Student: How does a binder grip a site that mixes oily leucines and aromatic rings with acidic side chains and backbone groups in need of hydrogen bonds? That is the problem posed by this AraC-like DNA-binding protein from Gammaproteobacteria.

The target sequence is: MALSLPLPHDPRLQQIGDSLQVHLDDPRTLMDWSRCLGASEKTLSRLFQRETGLTFRAWRQRLRLLSALTLLEQGDSVTAVALGCGYDSPSAFISVFRQQFGTTPGNFFMY

The starting minibinder is: MKEEIKEIIKKAIKPYREIAAKADSGKVIELLEKLLSEVESPGFPSKSELKYYYRDFVVAVILLRRKIRKK

Predicted structure:
């Protein structure tokens, strides 16, 4: 996984990103967002991939994982971070974290 | 005014780039170089872009501290 988040330029996509930064656990799909913004889901999907190289779902996952690193470093529990980042369970979060960082969250920050 | 903020950000990042070079952490160097490049971009940054930028910087520091500890 790349360790930075490519940012979209289209104002509608920026609106989605700005909202997710405040409400990291927001479950809205790109279809849900298209209804809120009055735009075609197909158009938003194509722009997301063109401008960031990622699908919306992949982009959101990277945002959540990078944000999770900062929260874990601050001392928040794995359970609190998992739920705050929109994962259904701590085990789902740990699985994705391990896949991306090569170790569990607990082991990543162990001395 | 914008130039002053850019200089403050660059002065904050550059010491970490030196530390990353000494720790032989190519991934952290790449992150820090990307951040330095972005600060020079036209229109840098809106208030929301600063939040993304700050998080990416914190991630770079976290990875660097972990790399140093393992050595």
């Amino acid at each position: 996984m790349a360790l930075s988040l490519p940012l979209p330029h289209d104002p509608r996509l920026q609106q989605i990103g700005d909202s997710l930064q405040v409400h990291l656990d927001d479950p809205r799909t790109l279809m849900d967002w298209s209804r809120c913004l009055g735009a075609s889901e197909k158009t938003l999907s194509r722009l997301f991939q063109r401008e960031t190289g990622l699908t919306f779902r992949a982009w959101r996952q990277r945002l959540r994982l990078l944000s999770a690193l900062t929260l874990l470093e601050q001392g928040d529990s794995v359970t609190a971070v998992a739920l705050g980042c929109g994962y259904d369970s701590p085990s789902a979060f740990i699985s994705v974290f391990r896949q991306q960082f090569g170790t569990t969250p607990g082991n990543f920050f162990m001395y | 005014m914008k130039e002053e903020i850019k200089e403050i950000i660059k002065k904050a990042i550059k010491p970490y780039r030196e530390i990353a070079a000494k720790a032989d952490s190519g991934k952290v160097i790449e992150l820090l170089e990307k951040l330095l490049s972005e600060v020079e971009s036209p229109g840098f940054p809106s208030k929301s872009e600063l939040k993304y930028y700050y998080r990416d910087f914190v991630v770079a520091v976290i990875l660097l501290r972990r790399k140093i500890r393992k050595k």

Tutor: It has to cover the nonpolar surface without stranding the polar groups, here mainly with its third helix and partly with its second. None of these binders has been made or tested; structures and binding effects alike are predictions. Each step mutates the template, meaning the best design so far. Mutated residues belong to the binder, in helix 3 unless noted, and the partners they touch belong to the target.

Student: Asp56 touches target Ser4, Val59 meets Leu66 and Leu69, and Arg69 rests on Tyr111. Is changing Asp56 to Ile, Val59 to Met and Arg69 to Trp bad news for binding?

Tutor: Yes, the prediction is very bad news. No reliable pose emerges, so contacts cannot single out a cause.

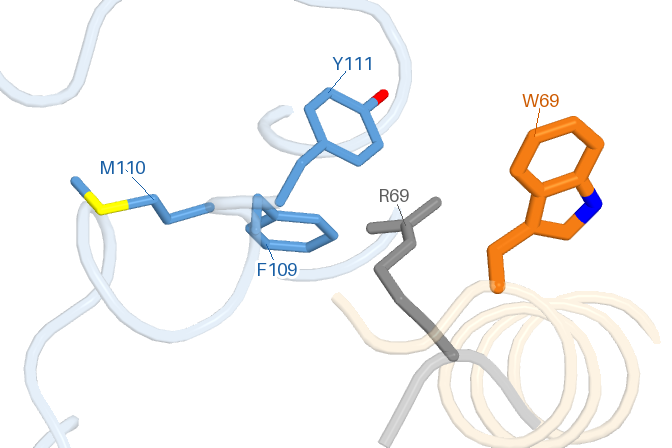
Arg69 to Trp, overlaid on the template's pose near target Phe109 and Tyr111, with the old side chain gray, the new one orange and target residues blue. In every panel, a dashed line is a polar contact in that particular model; some don't hold up in repeat predictions, and the text doesn't count them.

Student: Lys51 grazes target Gln21, Ile62 covers Leu69, Glu73 and Phe109, and binder Leu63 touches Leu3 and Phe108. What is expected from Lys51 to Gln, Ile62 to Arg and Leu63 to Met?

Tutor: Probably much diminished binding, with no dependable pose. A charge at the largely nonpolar site of Ile62 may be costly.

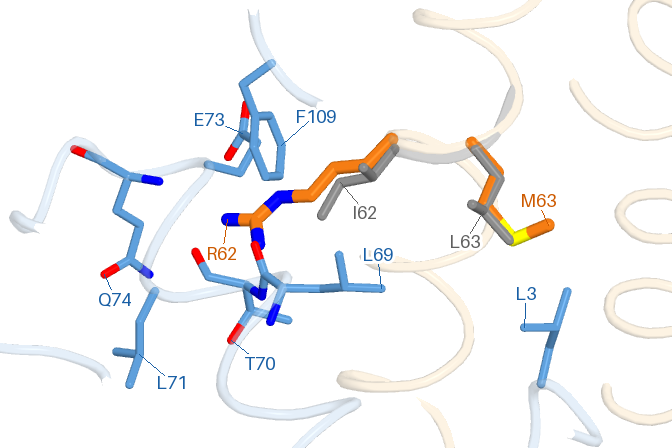
Ile62 to Arg and Leu63 to Met, overlaid on the template's pose near target Leu3, Leu69 and Glu73.

Student: Arg65 forms a salt bridge with target Glu73. What happens if we go with Arg65 to Ser, Leu63 to Asn and Arg69 to Glu?

Tutor: Predicted binding gets far weaker. The placement is uncertain, but giving up both a salt bridge and a nonpolar contact is a plausible cause.

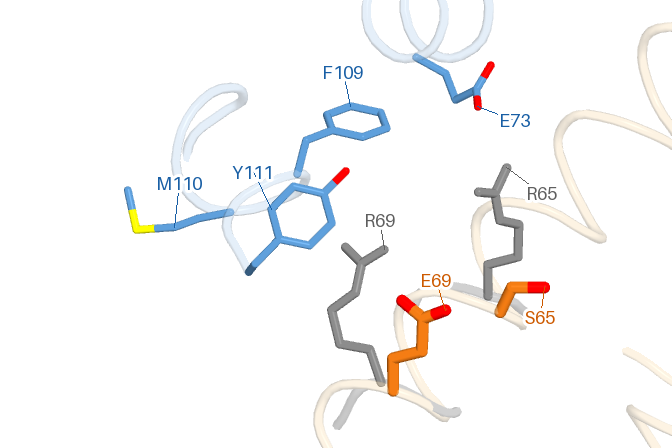
Arg69 to Glu and Arg65 to Ser, overlaid on the template's pose near target Glu73 and Tyr111.

Student: Leu31, in helix 2, lies against target Leu3 and Ser4, and Ser48 hydrogen-bonds to Asp18. Could Leu31 to Ile, Ser48 to Leu and Arg69 to Ala weaken the interaction?

Tutor: Yes, they are expected to weaken it greatly. No firm pose shows why, though leucine cannot make serine's hydrogen bond.

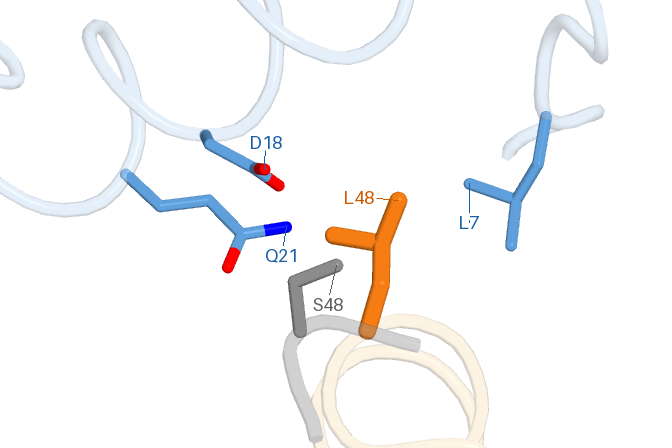
Ser48 to Leu, near target Leu7, Asp18 and Gln21.

Student: Glu49 brushes target Leu7. Tyr52 sits among Leu5, Leu7, Gln21 and Trp59 and bonds to the Gly17 backbone, while Arg55 lies on Leu66 and Ser67. Are Glu49 to Tyr, Tyr52 to Phe and Arg55 to Tyr bad news?

Tutor: Yes, computed binding is far worse. Without a trustworthy pose, the cause stays open.

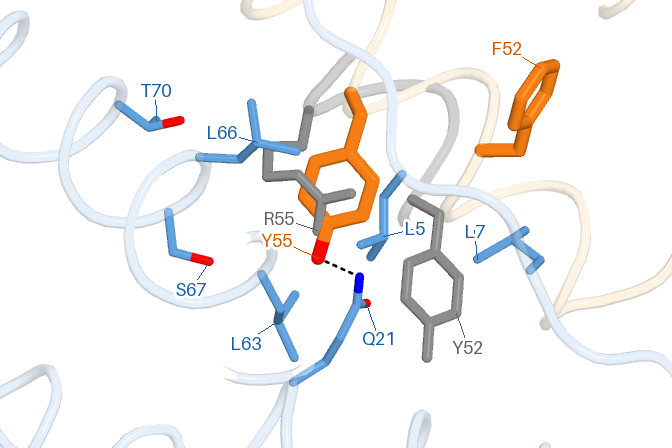
Arg55 to Tyr and Tyr52 to Phe, near target Leu5, Gln21 and Leu66.

Student: Arg66 touches target Phe108 and bonds to its backbone. What is the expected outcome of Tyr52 to Phe, Arg55 to Ile and Arg66 to Tyr?

Tutor: Probably diminished binding, with no settled pose. Perhaps this template cannot spare the hydrogen bonds from Tyr52 and Arg66.

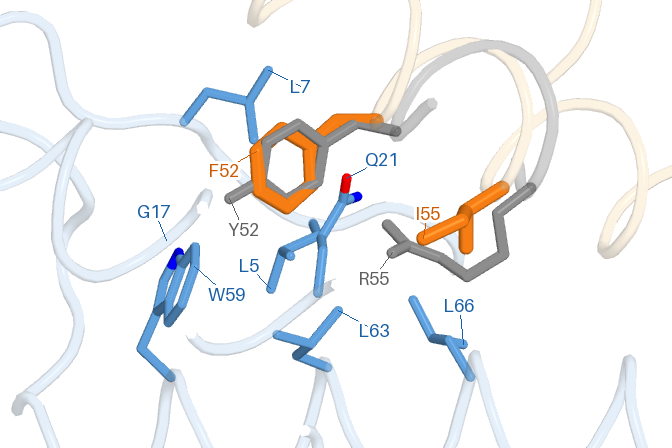
Tyr52 to Phe and Arg55 to Ile, near target Gly17, Trp59 and Leu66.

Student: Lys34, in helix 2, touches target Ser4. What happens with Lys34 to Asn, Leu63 to Trp and Arg66 to Asp?

Tutor: Modelled binding gets much weaker, and the binder has no clear placement. Tryptophan may be too bulky there, or aspartate a poor partner for the target's Phe108 backbone.

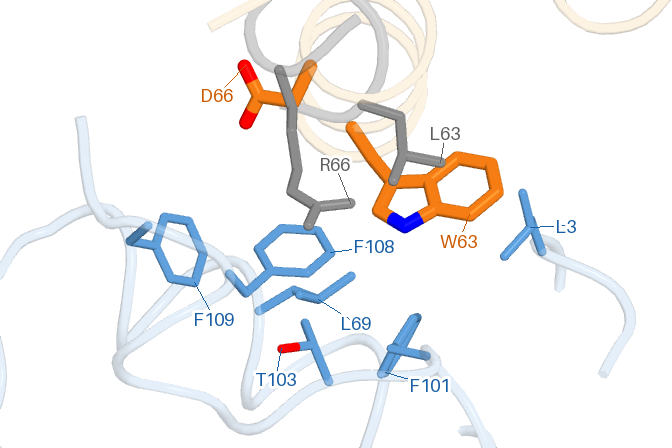
Leu63 to Trp and Arg66 to Asp, overlaid on the template's pose near target Leu3 and Phe108.

Student: Returning to the residues facing target Leu7 and Leu66, could Glu49 to Tyr, Tyr52 to His and Val59 to Met weaken the interaction?

Tutor: Yes, the predicted loss is large. The pose is unreliable, but histidine may be too polar for its surroundings, or methionine too long. The starting design remains the template.

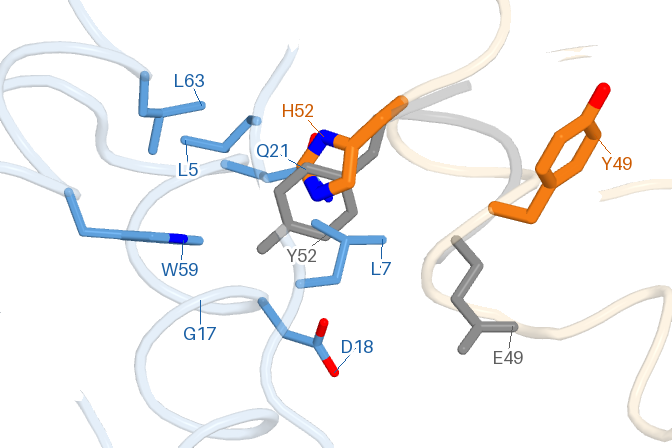
Tyr52 to His and Glu49 to Tyr, overlaid on the template's pose near target Leu7 and Trp59.

Student: Val58 rests on target Thr70. Is changing Val58 to Leu, along with Asp56 to Glu and Leu63 to Ile, bad news?

Tutor: No, it's good news: predicted binding improves, and all three enter the template. Glu56 still touches Ser4 and adds a hydrogen bond to the Leu5 backbone. Leu58 and Ile63 keep their predecessors' partners, while binder Lys27 leaves Leu3. Glutamate's longer reach may help, although its effect isn't isolated.

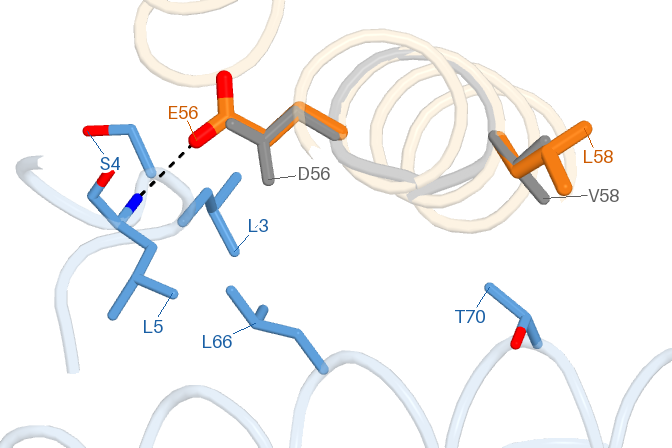
Asp56 to Glu and Val58 to Leu, near target Ser4, Leu5 and Thr70.

Student: Arg55 now hydrogen-bonds to target Gln21 and Ser67, and Ala60 has no lasting contact. What should we expect from Arg55 to Ile, Ala60 to Asn and Arg66 to Tyr?

Tutor: Probably greatly diminished binding. There is no convincing pose to explain it.

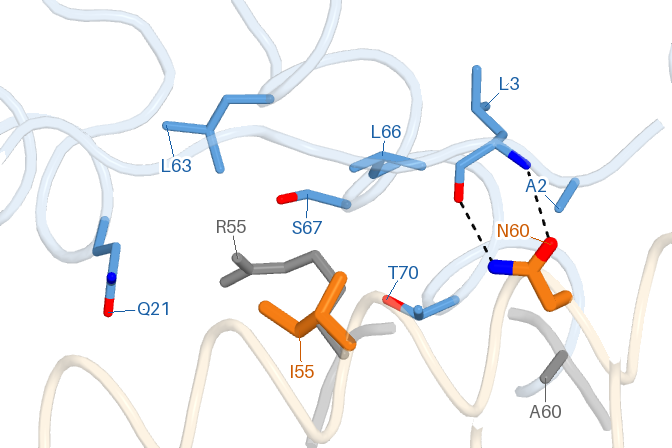
Arg55 to Ile and Ala60 to Asn, near target Leu3, Gln21 and Ser67.

Student: What happens if the arginines facing target Glu73, Phe108 and Tyr111 change, with Arg65 to Glu, Arg66 to Leu and Arg69 to Pro?

Tutor: Computed binding gets far weaker, leaving the pose in doubt. Glu65 may repel target Glu73, and proline may disrupt the helix end.

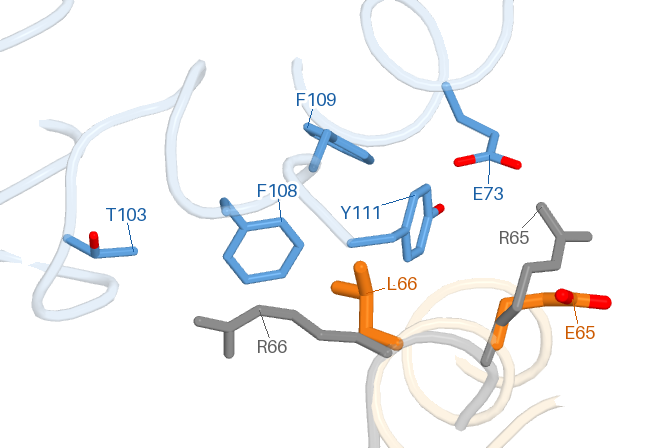
Arg66 to Leu and Arg65 to Glu, overlaid on the template's pose near target Glu73 and Phe108.

Student: Tyr52, Arg55 and Arg66 all hydrogen-bond to the target in this template. Could Tyr52 to Phe, Arg55 to Ile and Arg66 to Tyr weaken the interaction here?

Tutor: Unlikely; they are predicted to strengthen it, and they join the template. Phe52 nestles among target Leu5, Leu7, Gly17, Gln21, Trp59 and Leu63. Ile55 meets Leu66, and Tyr66 meets Phe108. Elsewhere, binder Lys27 regains Leu3 and bonds to the Met1 backbone, and Glu49 settles on Leu7, while Ile63 loses Phe108 and Arg69 loses Tyr111.

These same mutations hurt the starting design. Perhaps Glu56, Leu58 and Ile63 seat the helix well enough for nonpolar packing to replace hydrogen bonds.

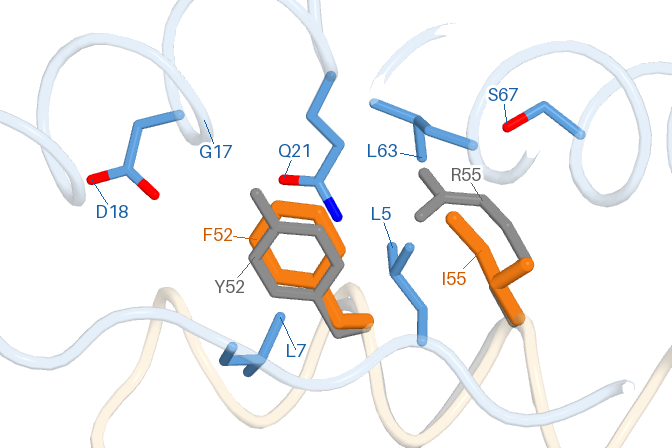
Tyr52 to Phe and Arg55 to Ile, near target Leu5, Leu7 and Gln21.

Student: Lys51 now leans on target Gln21, Val59 still covers Leu66 and Leu69, and Lys67 has no regular partner. Are Lys51 to Gly, Val59 to Gly and Lys67 to Val bad news?

Tutor: Yes, predicted binding is far worse. No secure pose results, but removing the Val59 side chain probably leaves a hole against those leucines.

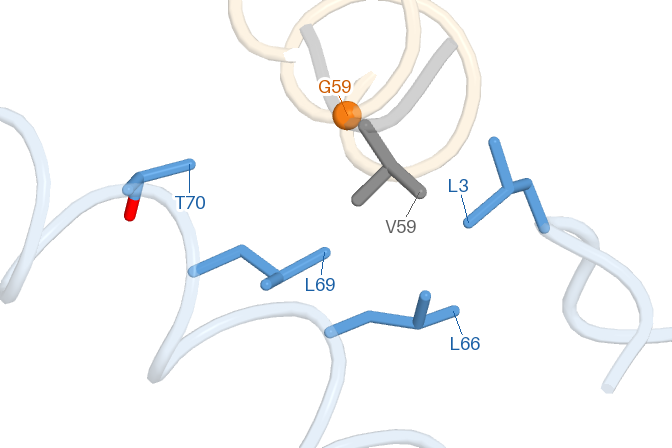
Val59 to Gly, near target Leu66 and Leu69.

Student: Lys22, in helix 1, lacks a stable contact, like Ala60, while Glu49 touches target Leu7. What is expected from Lys22 to Ser, Glu49 to Thr and Ala60 to Asn?

Tutor: Probably much diminished binding. Asn60 bonds to the target's Leu3 backbone, but binder Lys27 and Leu31 lose Leu3, the bond to Met1 goes, and Thr49 only skims Leu7. Despite new contacts elsewhere, asparagine may be displacing helix 2 from the target's N-terminal segment.

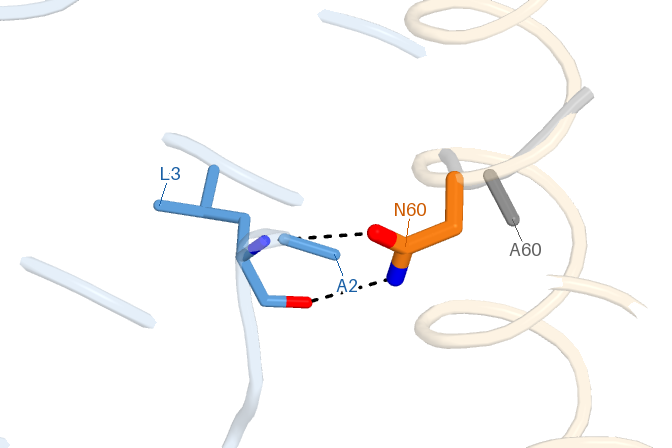
Ala60 to Asn, near target Ala2 and Leu3.

Student: Leu31 and Ile63 both touch target Leu3. What happens if we go with Leu31 to Phe, Glu49 to Arg and Ile63 to Leu?

Tutor: Modelled binding gets far weaker. Binder Leu63 reaches Met1, Leu3, Phe101 and Phe108, and Arg49 bonds to the Pro8 backbone. Yet binder Phe31, Lys27 and Lys34 lose their hold, which suggests that helix 2 matters more than those gains.

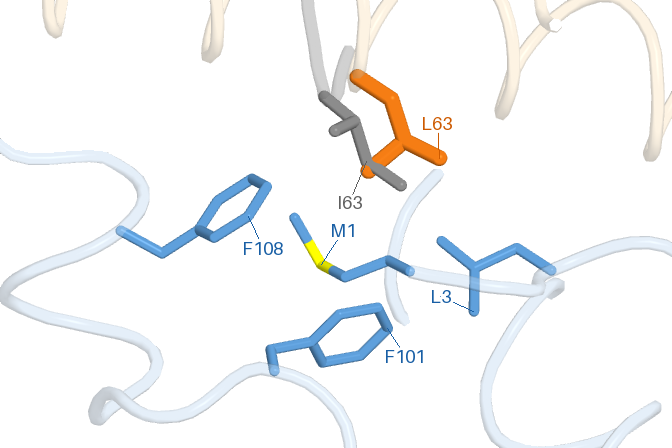
Ile63 to Leu, near target Met1, Leu3, Phe101 and Phe108.

Student: Lys34 touches target Ser4, Ile55 touches Leu66, and Tyr54 has no consistent partner. Could Lys34 to Ser, Tyr54 to Trp and Ile55 to Arg weaken the interaction?

Tutor: Yes, that is the prediction. Arg55 recovers its bonds to Gln21 and Ser67, but Ser34 hardly reaches Ser4 and Trp54 finds no partner. Binder Ile62 also loses Leu69, and Ile63 loses Leu3, so lost packing may outweigh the added bonds.

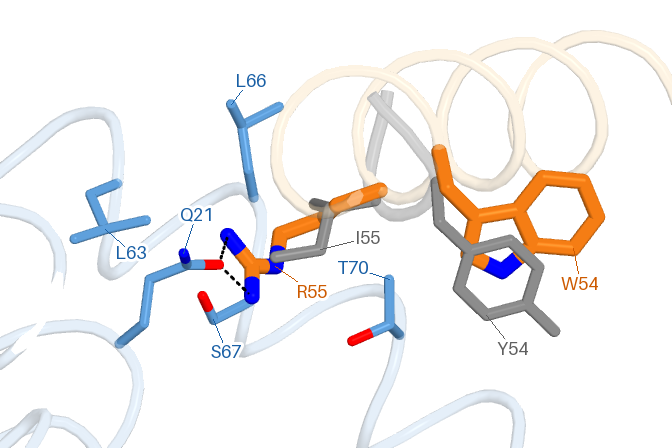
Ile55 to Arg and Tyr54 to Trp, near target Gln21, Leu66 and Ser67.

Student: Lys51 touches target Gln21, whereas Tyr54 and the terminal loop's Lys71 make no sustained contact. Are Lys51 to Gly, Tyr54 to Ile and Lys71 to Gln bad news?

Tutor: No, good news: computed binding improves, and this becomes the template. Gly51 just grazes Gln21 and the other two remain unengaged, so the contacts don't explain the gain. It does suggest that Gly51 is not the main problem in the step with Val59 to Gly.

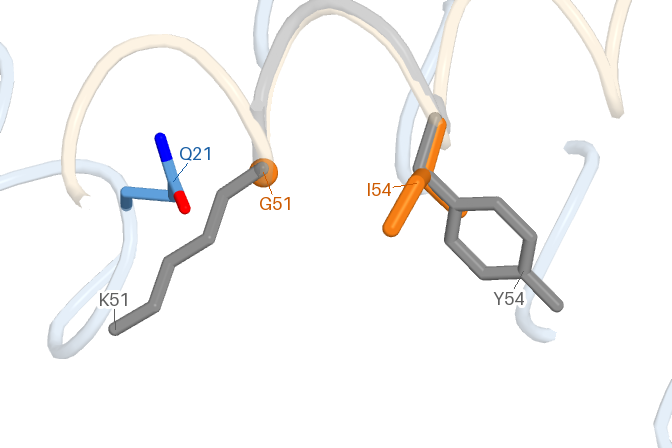
Lys51 to Gly and Tyr54 to Ile, near target Gln21.

Student: Glu56 holds target Ser4 and Leu5, Leu58 meets Thr70, and Val59 meets Leu66 and Leu69. What is the expected outcome of Glu56 to Ser, Leu58 to Arg and Val59 to Ile?

Tutor: Probably diminished binding. Arg58 adds a salt bridge to Glu73 and bonds to Gln74 and the Thr70 backbone, and Ile59 keeps both leucines. But Ser56 loses contact and Ile55 leaves Leu66, which may cost more.

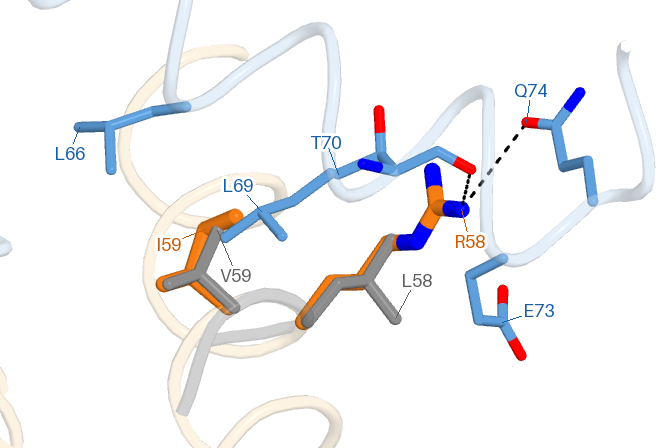
Val59 to Ile and Leu58 to Arg, near target Leu66, Thr70 and Glu73.

Student: Which design comes out best overall?

Tutor: The one carrying Gly51, Phe52, Ile54, Ile55, Glu56, Leu58, Ile63, Tyr66 and Gln71. It is predicted to bind far better than the start, with a confidently modelled interface.

Its sequence is: MKEEIKEIIKKAIKPYREIAAKADSGKVIELLEKLLSEVESPGFPSKSELGFYIIEFLVAVIILRYKIRKQ

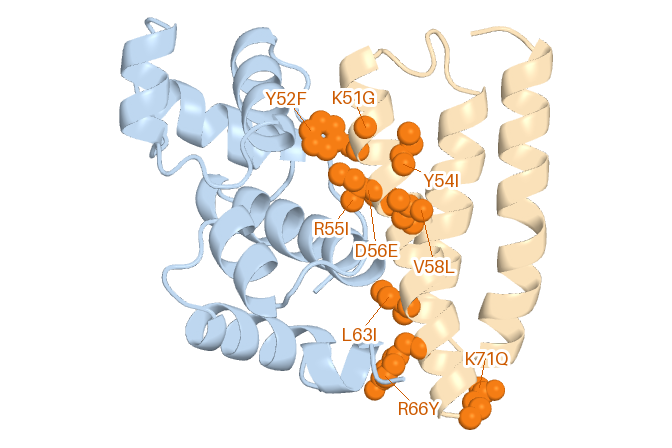
The whole final complex, with the target pale blue, the binder pale orange and side chains that differ from the start as orange spheres.

Student: So what does this target want from a binder?

Tutor: The predictions favor a nonpolar face on helix 3. Phe52 sits among target Leu5, Leu7 and Trp59, and Tyr66 against Phe108. Between those rings, aliphatic Ile55, Leu58, Val59, Ile62 and Ile63 cover target Leu66, Leu69, Thr70 and Leu3.

They also favor long polar side chains around that face: Glu56 for the target's Leu5 backbone, Arg65 for Glu73, and Arg69, which in the final design touches Tyr111 and bonds to the Asn107 and Phe108 backbones. On helix 2, Lys27, Leu31 and Lys34 hold the target's N-terminal segment.

Because the mutations come in groups, individual warnings are inferences. Still, the predictions argue against glycine or methionine at binder position 59, asparagine at 60, a charge at 62, losing Arg65, and any new contact gained at the expense of helix 2's grip.